Substitutions in a minibinder against a HicB family antitoxin

The target is a type II toxin-antitoxin system HicB family antitoxin from Actinomycetota, possibly just one domain of it.

Target sequence: MQHILITPSLFNGGVTEQSEKTIELTAVLWADPEGGFCALNPETGSASQGATEAEALANLAQATELYLEEFPLPSGQRPVVTTFRIADVA

Starting 88-residue minibinder: MEKQKYKVFVFFKFKDGKPSGVQFDIETEEEDIEKVKEKIKEEVEKNAESKDFDSEFFKKKEKREHIQRIFKKFGELEIVDVKLYKIN

Modelled complex:
Amino acid sequence: MQHILITPSLFNGGVTEQSEKTIELTAVLWADPEGGFCALNPETGSASQGATEAEALANLAQATELYLEEFPLPSGQRPVVTTFRIADVA
Amino acid sequence: MEKQKYKVFVFFKFKDGKPSGVQFDIETEEEDIEKVKEKIKEEVEKNAESKDFDSEFFKKKEKREHIQRIFKKFGELEIVDVKLYKIN
């Protein structure tokens, strides 16, 4: 109590909260036929919508962060996202 | 006895206005999409309240637990949309 006036660095005990590394997660986005955009994080099953792709993605980040507050990120490797080509089929 | 398979997205808001959503798959013999959406809303709400009911869509324990934990953590939710995308 008596040292409050002496040291302005007296915050929350002895551990300084450092910036955490960000994590990269997969987003799948698509336009909804009824308008707007939807997004899915396949790692957690979190989903979102927005009027634009950017809004849907920001909302997905928020939804996924809420999921991770309660559940661990599922074990296993992060999905690799790529593309491939096929012959055109009817 | 024709079962239709759907990817289901349920979008909701928490009381503080934060949007969220979940995805799961279902099979149903119901052909009326609007009736399927209403049944999904009913089961999500009943599952969130942890009431005993004969669930058509949430027979698997892990799916019930996922939705229940979301509702327990964040309290009352408003379902704002349900979207179905046919598989096959």
């Amino acid at each position: 109590m008596q040292h409050i006036l002496i040291t302005p660095s007296l915050f929350n005990g002895g551990v300084t909260e450092q910036s955490e590394k960000t994590i990269e997660l997969t987003a799948v986005l698509w336009a909804d036929p009824e308008g707007g955009f939807c997004a899915l994080n396949p790692e957690t099953g979190s989903a979102s919508q927005g009027a634009t792709e950017a809004e849907a993605l920001a909302n997905l980040a928020q939804a996924t962060e809420l999921y991770l507050e309660e559940f661990p990120l599922p074990s296993g490797q992060r999905p690799v996202v790529t593309t491939f080509r096929i012959a055109d089929v009817a | 006895m024709e079962k239709q398979k759907y990817k289901v997205f349920v979008f909701f808001k928490f009381k503080d206005g934060k949007p969220s959503g979940v995805q799961f798959d279902i099979e149903t013999e119901e052909e009326d999409i609007e009736k399927v959406k209403e049944k999904i809303k009913e089961e999500v709400e009943k599952n969130a309240e942890s009431k005993d009911f004969d669930s058509e869509f949430f027979k698997k324990k892990e799916k019930r637990e996922h939705i229940q934990r979301i509702f327990k953590k964040f309290g009352e939710l408003e379902i704002v949309d349900v979207k179905l995308y046919k598989i096959n």

The target's site spans strands bearing Trp30, Asp32, Cys38, Leu40 and Gly45 through Gln49, nearby loops including Glu34 and Phe71, and a helical face from Asn59 to Glu70. Every structure and outcome here comes from computation, not experiment. Each variant is built on and compared with the incumbent, the best design so far. Substitutions are always in the binder.

1. Problem: Tell me whether His66Leu affects binding. Solution: It doesn't appear to, in the prediction. On the binder's second helix, leucine rests against target Tyr67 and Phe71, as histidine does. Binder Ile70 gains target Leu66, while binder Arg69 loses target Phe71. The incumbent stays.

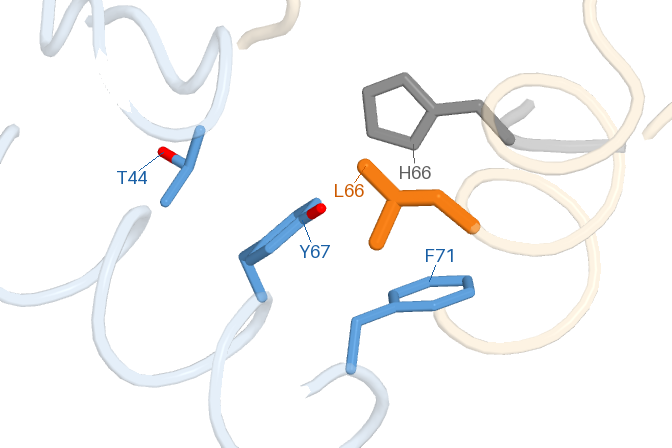
His66Leu near target Tyr67 and Phe71, with the old side chain gray, the new one orange and target residues blue. These views use one predicted model apiece and draw its polar contacts as dashes; the text goes by what most predictions agree on, which may be fewer bonds.

2. Problem: Is this binder improved by Asp81Glu/Lys83Asn? Solution: It appears not; predicted binding worsens greatly. On the third strand, Asp81 only grazes target Gln49, but Lys83 lies against target Cys38 and forms salt bridges with Asp32 and Glu34. Neutral asparagine cannot form those bridges, a plausible cause, though neither substitution is isolated. The variant has no reliable pose and is dropped.

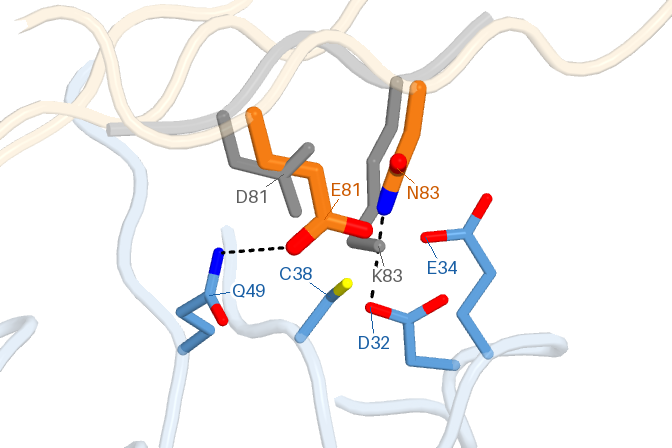
Asp81Glu/Lys83Asn with target Asp32, Glu34, Cys38 and Gln49.

3. Problem: Does Phe11Arg render the binder less effective? Solution: Yes, far less effective, as modelled. The first-strand ring covers target Cys38, Ala47, Ser48 and Gln49. A flexible, charged arginine probably suits this uncharged patch poorly, and no trustworthy complex emerges. Phe11 stays.

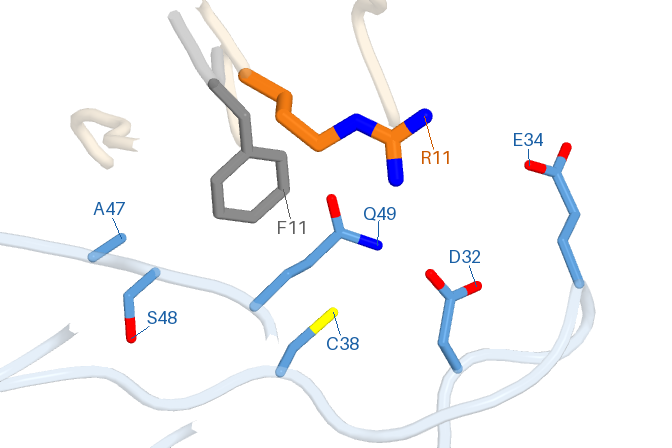
Phe11Arg with target Cys38, Ala47, Ser48 and Gln49.

4. Problem: Does Phe9Asn cost us anything? Solution: Yes, some predicted binding is lost. Phe9, on the same strand, nestles against target Trp30, Leu40 and Ala47. Small, polar asparagine presumably leaves these hydrophobic groups uncovered, although the variant's placement is too uncertain to show it. Phe9 stays.

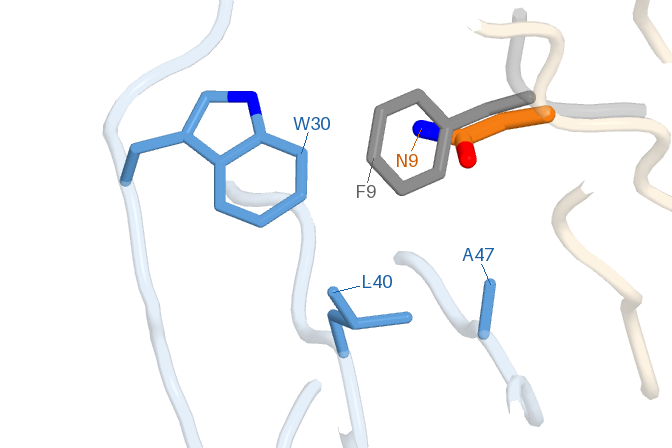
Phe9Asn with target Trp30, Leu40 and Ala47.

5. Problem: Might you tell me if Glu65Leu makes this a weaker binder? Solution: Not weaker, just about equivalent in the prediction. Neither side chain at this second-helix position touches the target consistently, so the added hydrophobic surface seems to find no partner. Glu65 stays.

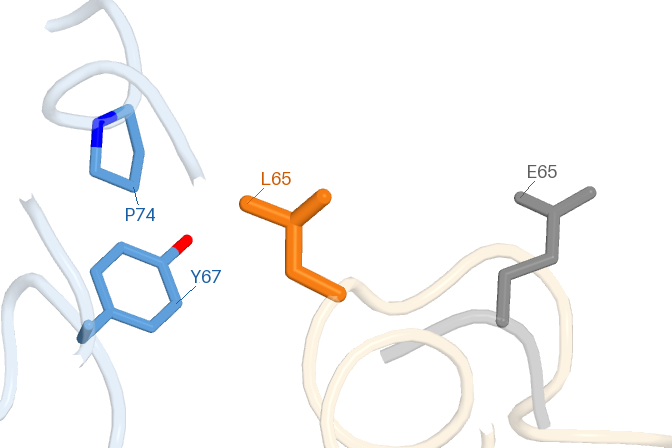
Glu65Leu near target Tyr67 and Pro74, with the old binder laid onto the new pose.

6. Problem: Tell me whether Lys18Trp/Val22Ile affects binding. Solution: It seems to: computed binding weakens. On the second strand, Lys18 leans on target Gln62, and Val22 brushes target Gly45 and Ala47. Both replacements add bulk and tryptophan removes a charge, but without a dependable pose the cause is unclear. Neither is kept.

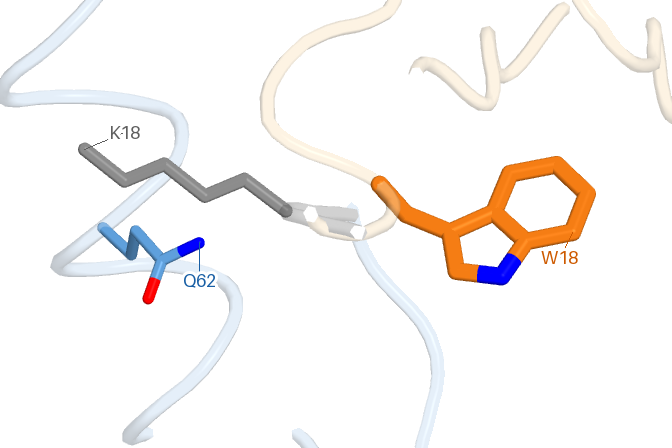
Lys18Trp beside target Gln62, with the variant laid onto the earlier pose.

7. Problem: Is this binder improved by Lys7Gln/Val22Phe? Solution: It appears so; predicted binding improves. First-strand Lys7 has no lasting contact, whereas glutamine just reaches target Leu40. Phe22 keeps valine's light touch on target Gly45 and Ala47 and adds Ser46. Broader coverage may help, but such faint contacts explain little, and neither substitution can claim the gain alone. This variant becomes the incumbent.

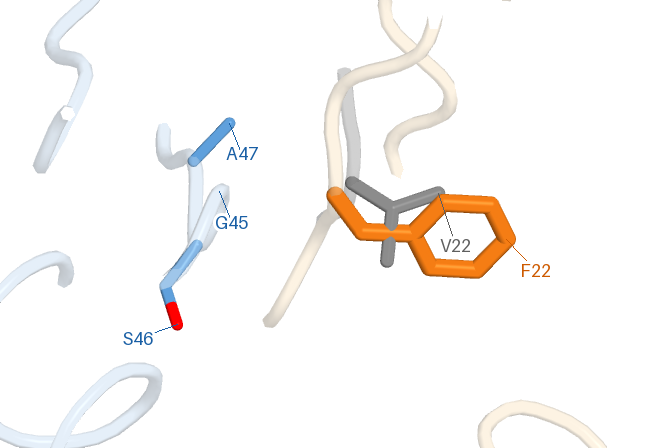
Val22Phe with target Gly45, Ser46 and Ala47.

8. Problem: Does Asp81Glu/Lys83Ala render the binder less effective? Solution: Yes, far less effective in the model, with no reliable pose. Alanine cannot replace the lysine's bridges to target Asp32 and Glu34, while Glu81 retains a negative charge where Asp81 already sits near target Glu34. Unrelieved repulsion is plausible, but Asp81Glu also accompanies Lys83Asn, so their shares remain unknown. The incumbent stays.

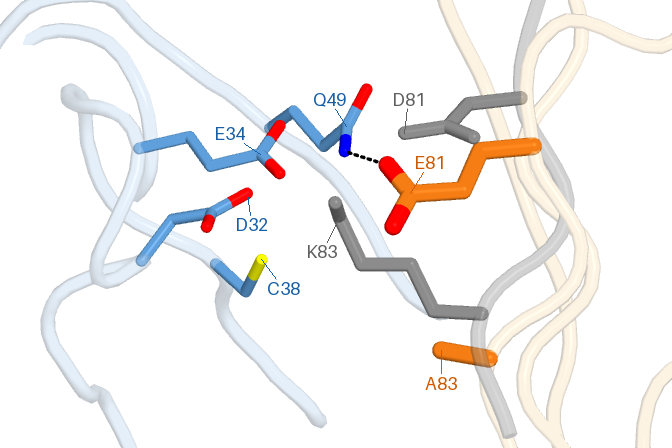
Asp81Glu/Lys83Ala with target Asp32, Glu34, Cys38 and Gln49.

9. Problem: Does Lys73Leu/Lys83Arg cost us anything? Solution: Yes, binding is predicted to fall. Lys73, on the second helix, pairs with target Glu69 and Glu70, which leucine cannot do. Arginine preserves the charge facing target Asp32 and Glu34 but changes its shape. Either could matter, and the pose is too uncertain to say. Both lysines stay.

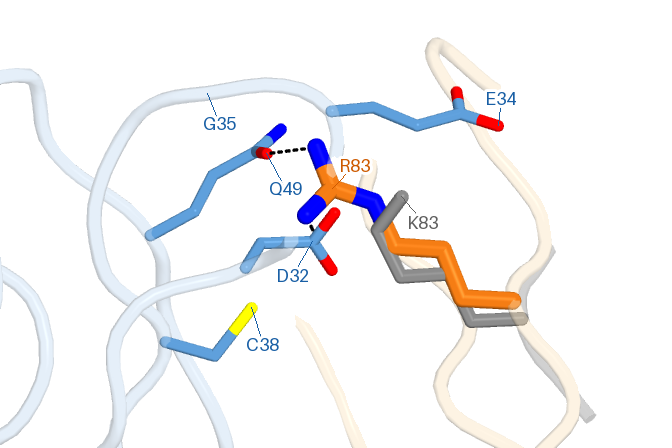
Lys83Arg with target Asp32, Glu34 and Cys38.

10. Problem: I was wondering if Phe11Leu makes this a weaker binder. Solution: Yes, a much weaker one is predicted, with no settled pose. Leucine is hydrophobic, yet fares badly like arginine. The patch of target Cys38, Ala47, Ser48 and Gln49 therefore seems to need the ring's broad, flat shape. Phe11 stays.

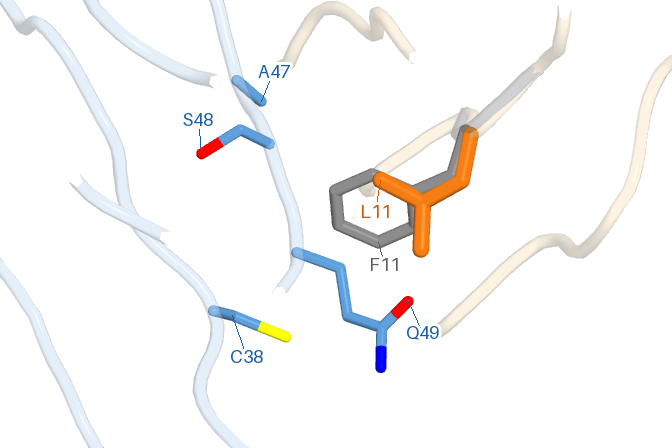
Phe11Leu with target Cys38, Ala47, Ser48 and Gln49.

11. Problem: Tell me whether His66Phe affects binding. Solution: It seems to: modelled binding improves. The partners remain target Tyr67 and Phe71. Since leucine makes no difference here, the likely advantage is a ring that is both aromatic and nonpolar, matching the two target rings. This variant becomes the incumbent.

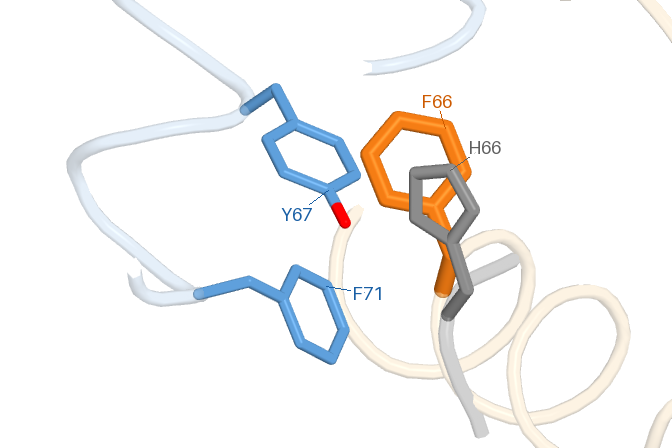
His66Phe with target Tyr67 and Phe71.

12. Problem: Is this binder improved by Phe14Ile/Ile70Gln/Lys73Glu? Solution: It appears not; computed binding worsens. First-strand Phe14 rests on target Leu66, which isoleucine scarcely reaches, though Gln70 on the second helix gains that contact. Glu73 loses the bridges to target Glu69 and Glu70, while binder Arg69 trades a backbone hydrogen bond to Glu70 for a salt bridge. Charge reversal beside these acids may contribute, as may looser packing. All three are dropped.

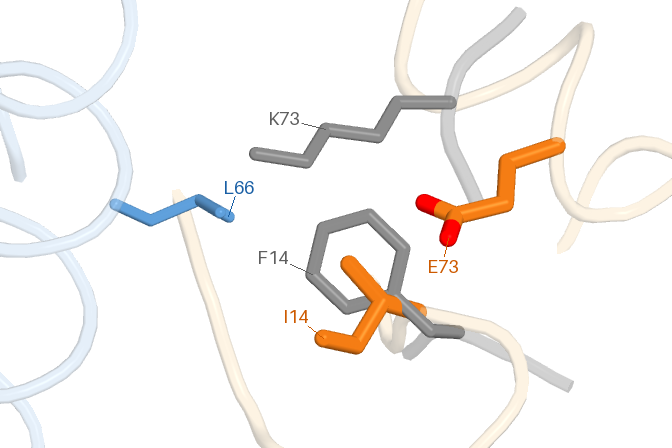
Phe14Ile and Lys73Glu with target Leu66, the old binder laid onto the new pose.

13. Problem: Does Lys61Glu/Phe74Lys render the binder less effective? Solution: No, more effective, by prediction. Loop position 61 makes no regular contact either way. On the second helix, Lys74 lies against target Leu66 as phenylalanine does, so the contacts leave the gain unexplained. A positive charge near target Glu69 may help, but is not tested alone. This variant becomes the incumbent.

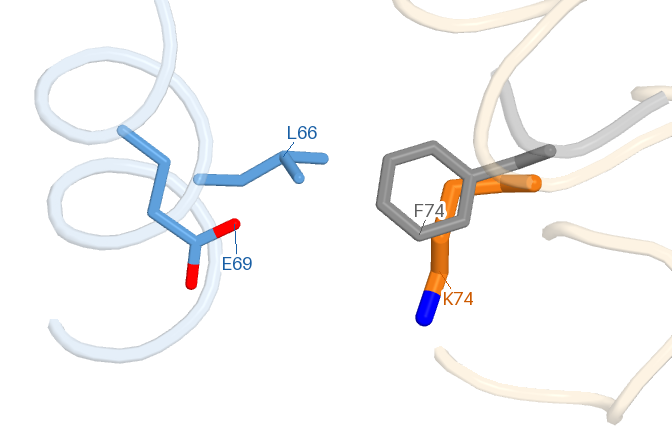
Phe74Lys with target Leu66 and Glu69.

14. Problem: Does Phe11Leu/Gly21Leu cost us anything? Solution: Yes, much of the predicted binding, and no convincing pose remains. Phe11 again gives up its ring over target Cys38 and Ala47 through Gln49. Second-strand Gly21 hydrogen-bonds backbone to backbone with target Ala47, where a side chain might crowd the pairing. Phe11Leu is very damaging alone, however, so Gly21Leu cannot be judged. The incumbent stays.

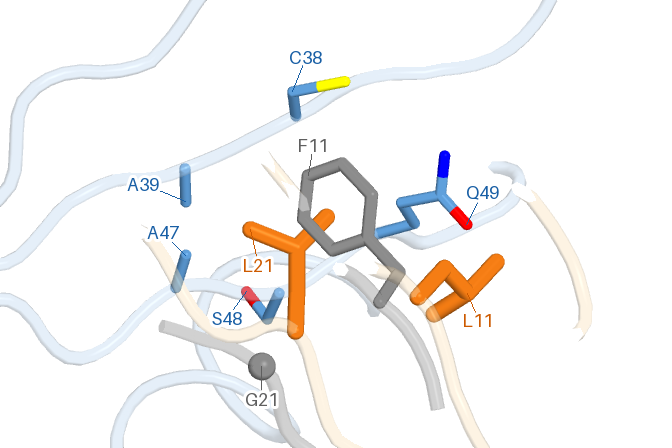
Phe11Leu/Gly21Leu with target Cys38, Ala47, Ser48 and Gln49, the variant laid onto the earlier pose.

15. Problem: Could you tell me if Gln68Lys makes this a weaker binder? Solution: Not weaker; the two are predicted to be about equal. This second-helix position has no stable target contact before or after, so the new charge presumably goes unused. Gln68 stays.

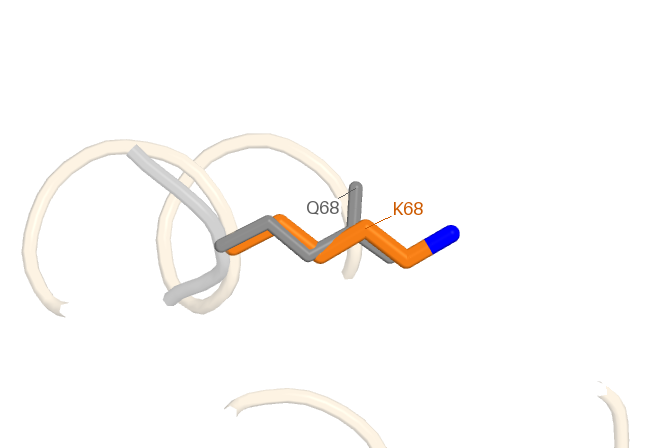
Gln68Lys, with no target residue close enough to draw.

16. Problem: Tell me whether Glu2Pro/Phe14Leu/Ser20Gly affects binding. Solution: It seems to: predicted binding strengthens. Loop position 2 stays clear of the target, and Leu14 keeps the contact with target Leu66. Second-strand Gly20 still skims target Ala47 and Ala63, but no longer Leu66. Binder Phe12 and Phe66 now reach target Leu66, and binder Pro19 reaches Gln62. Binder Phe11 loses target Cys38, and binder Asp81 no longer sits close to target Asp32 and Glu34. Smaller side chains may let the surfaces settle together, though no single substitution earns the credit. This variant becomes the incumbent.

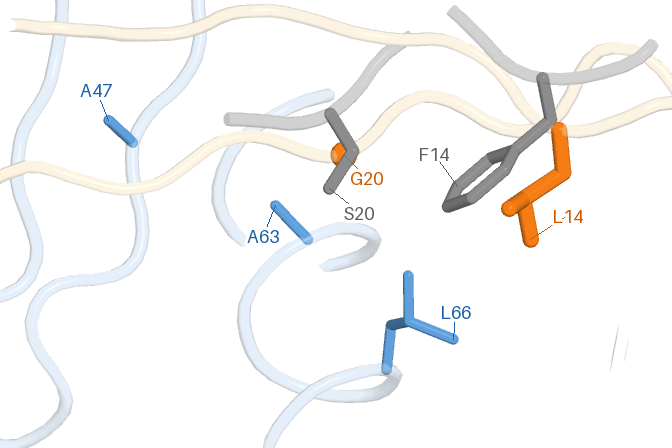
Phe14Leu and Ser20Gly with target Ala47, Ala63 and Leu66.

The best design overall carries Glu2Pro/Lys7Gln/Phe14Leu/Ser20Gly/Val22Phe/Lys61Glu/His66Phe/Phe74Lys. It is predicted to bind far better than the start, with a confidently modelled interface.

Final sequence: MPKQKYQVFVFFKLKDGKPGGFQFDIETEEEDIEKVKEKIKEEVEKNAESKDFDSEFFKKEEKREFIQRIFKKKGELEIVDVKLYKIN

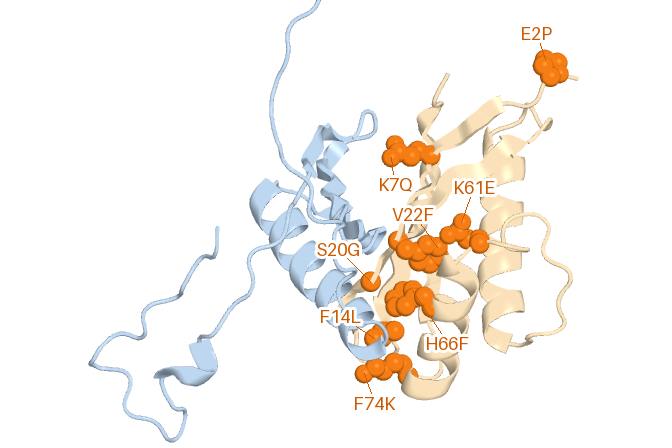
The final complex, with the target pale blue, the binder pale orange and side chains that differ from the start as orange spheres.

For this target, the predictions favor three binder rings: Phe9 on target Trp30, Leu40 and Ala47; Phe11 across target Ala47 to Gln49; and Phe66 against target Tyr67 and Phe71. Binder Phe12, Leu14, Phe66 and Ile70 surround target Leu66 with hydrophobic surface. Throughout, the better designs retain backbone hydrogen bonds from binder Gly21 and Gln23 to target Ala47 and Gly45, and binder Tyr85 against target Trp30.

They also favor positive charges facing the target's acids, though the evidence comes from combined substitutions: binder Lys83 with Asp32 and Glu34, and, in the final model, binder Lys73 with Glu70 and Lys74 with Glu69. They argue against replacing the rings at binder positions 9 and 11, even with leucine at 11, and more tentatively against removing the charges at 73 and 83. The substitutions tried at 65 and 68, where neither old nor new side chain holds a contact, bring no predicted gain.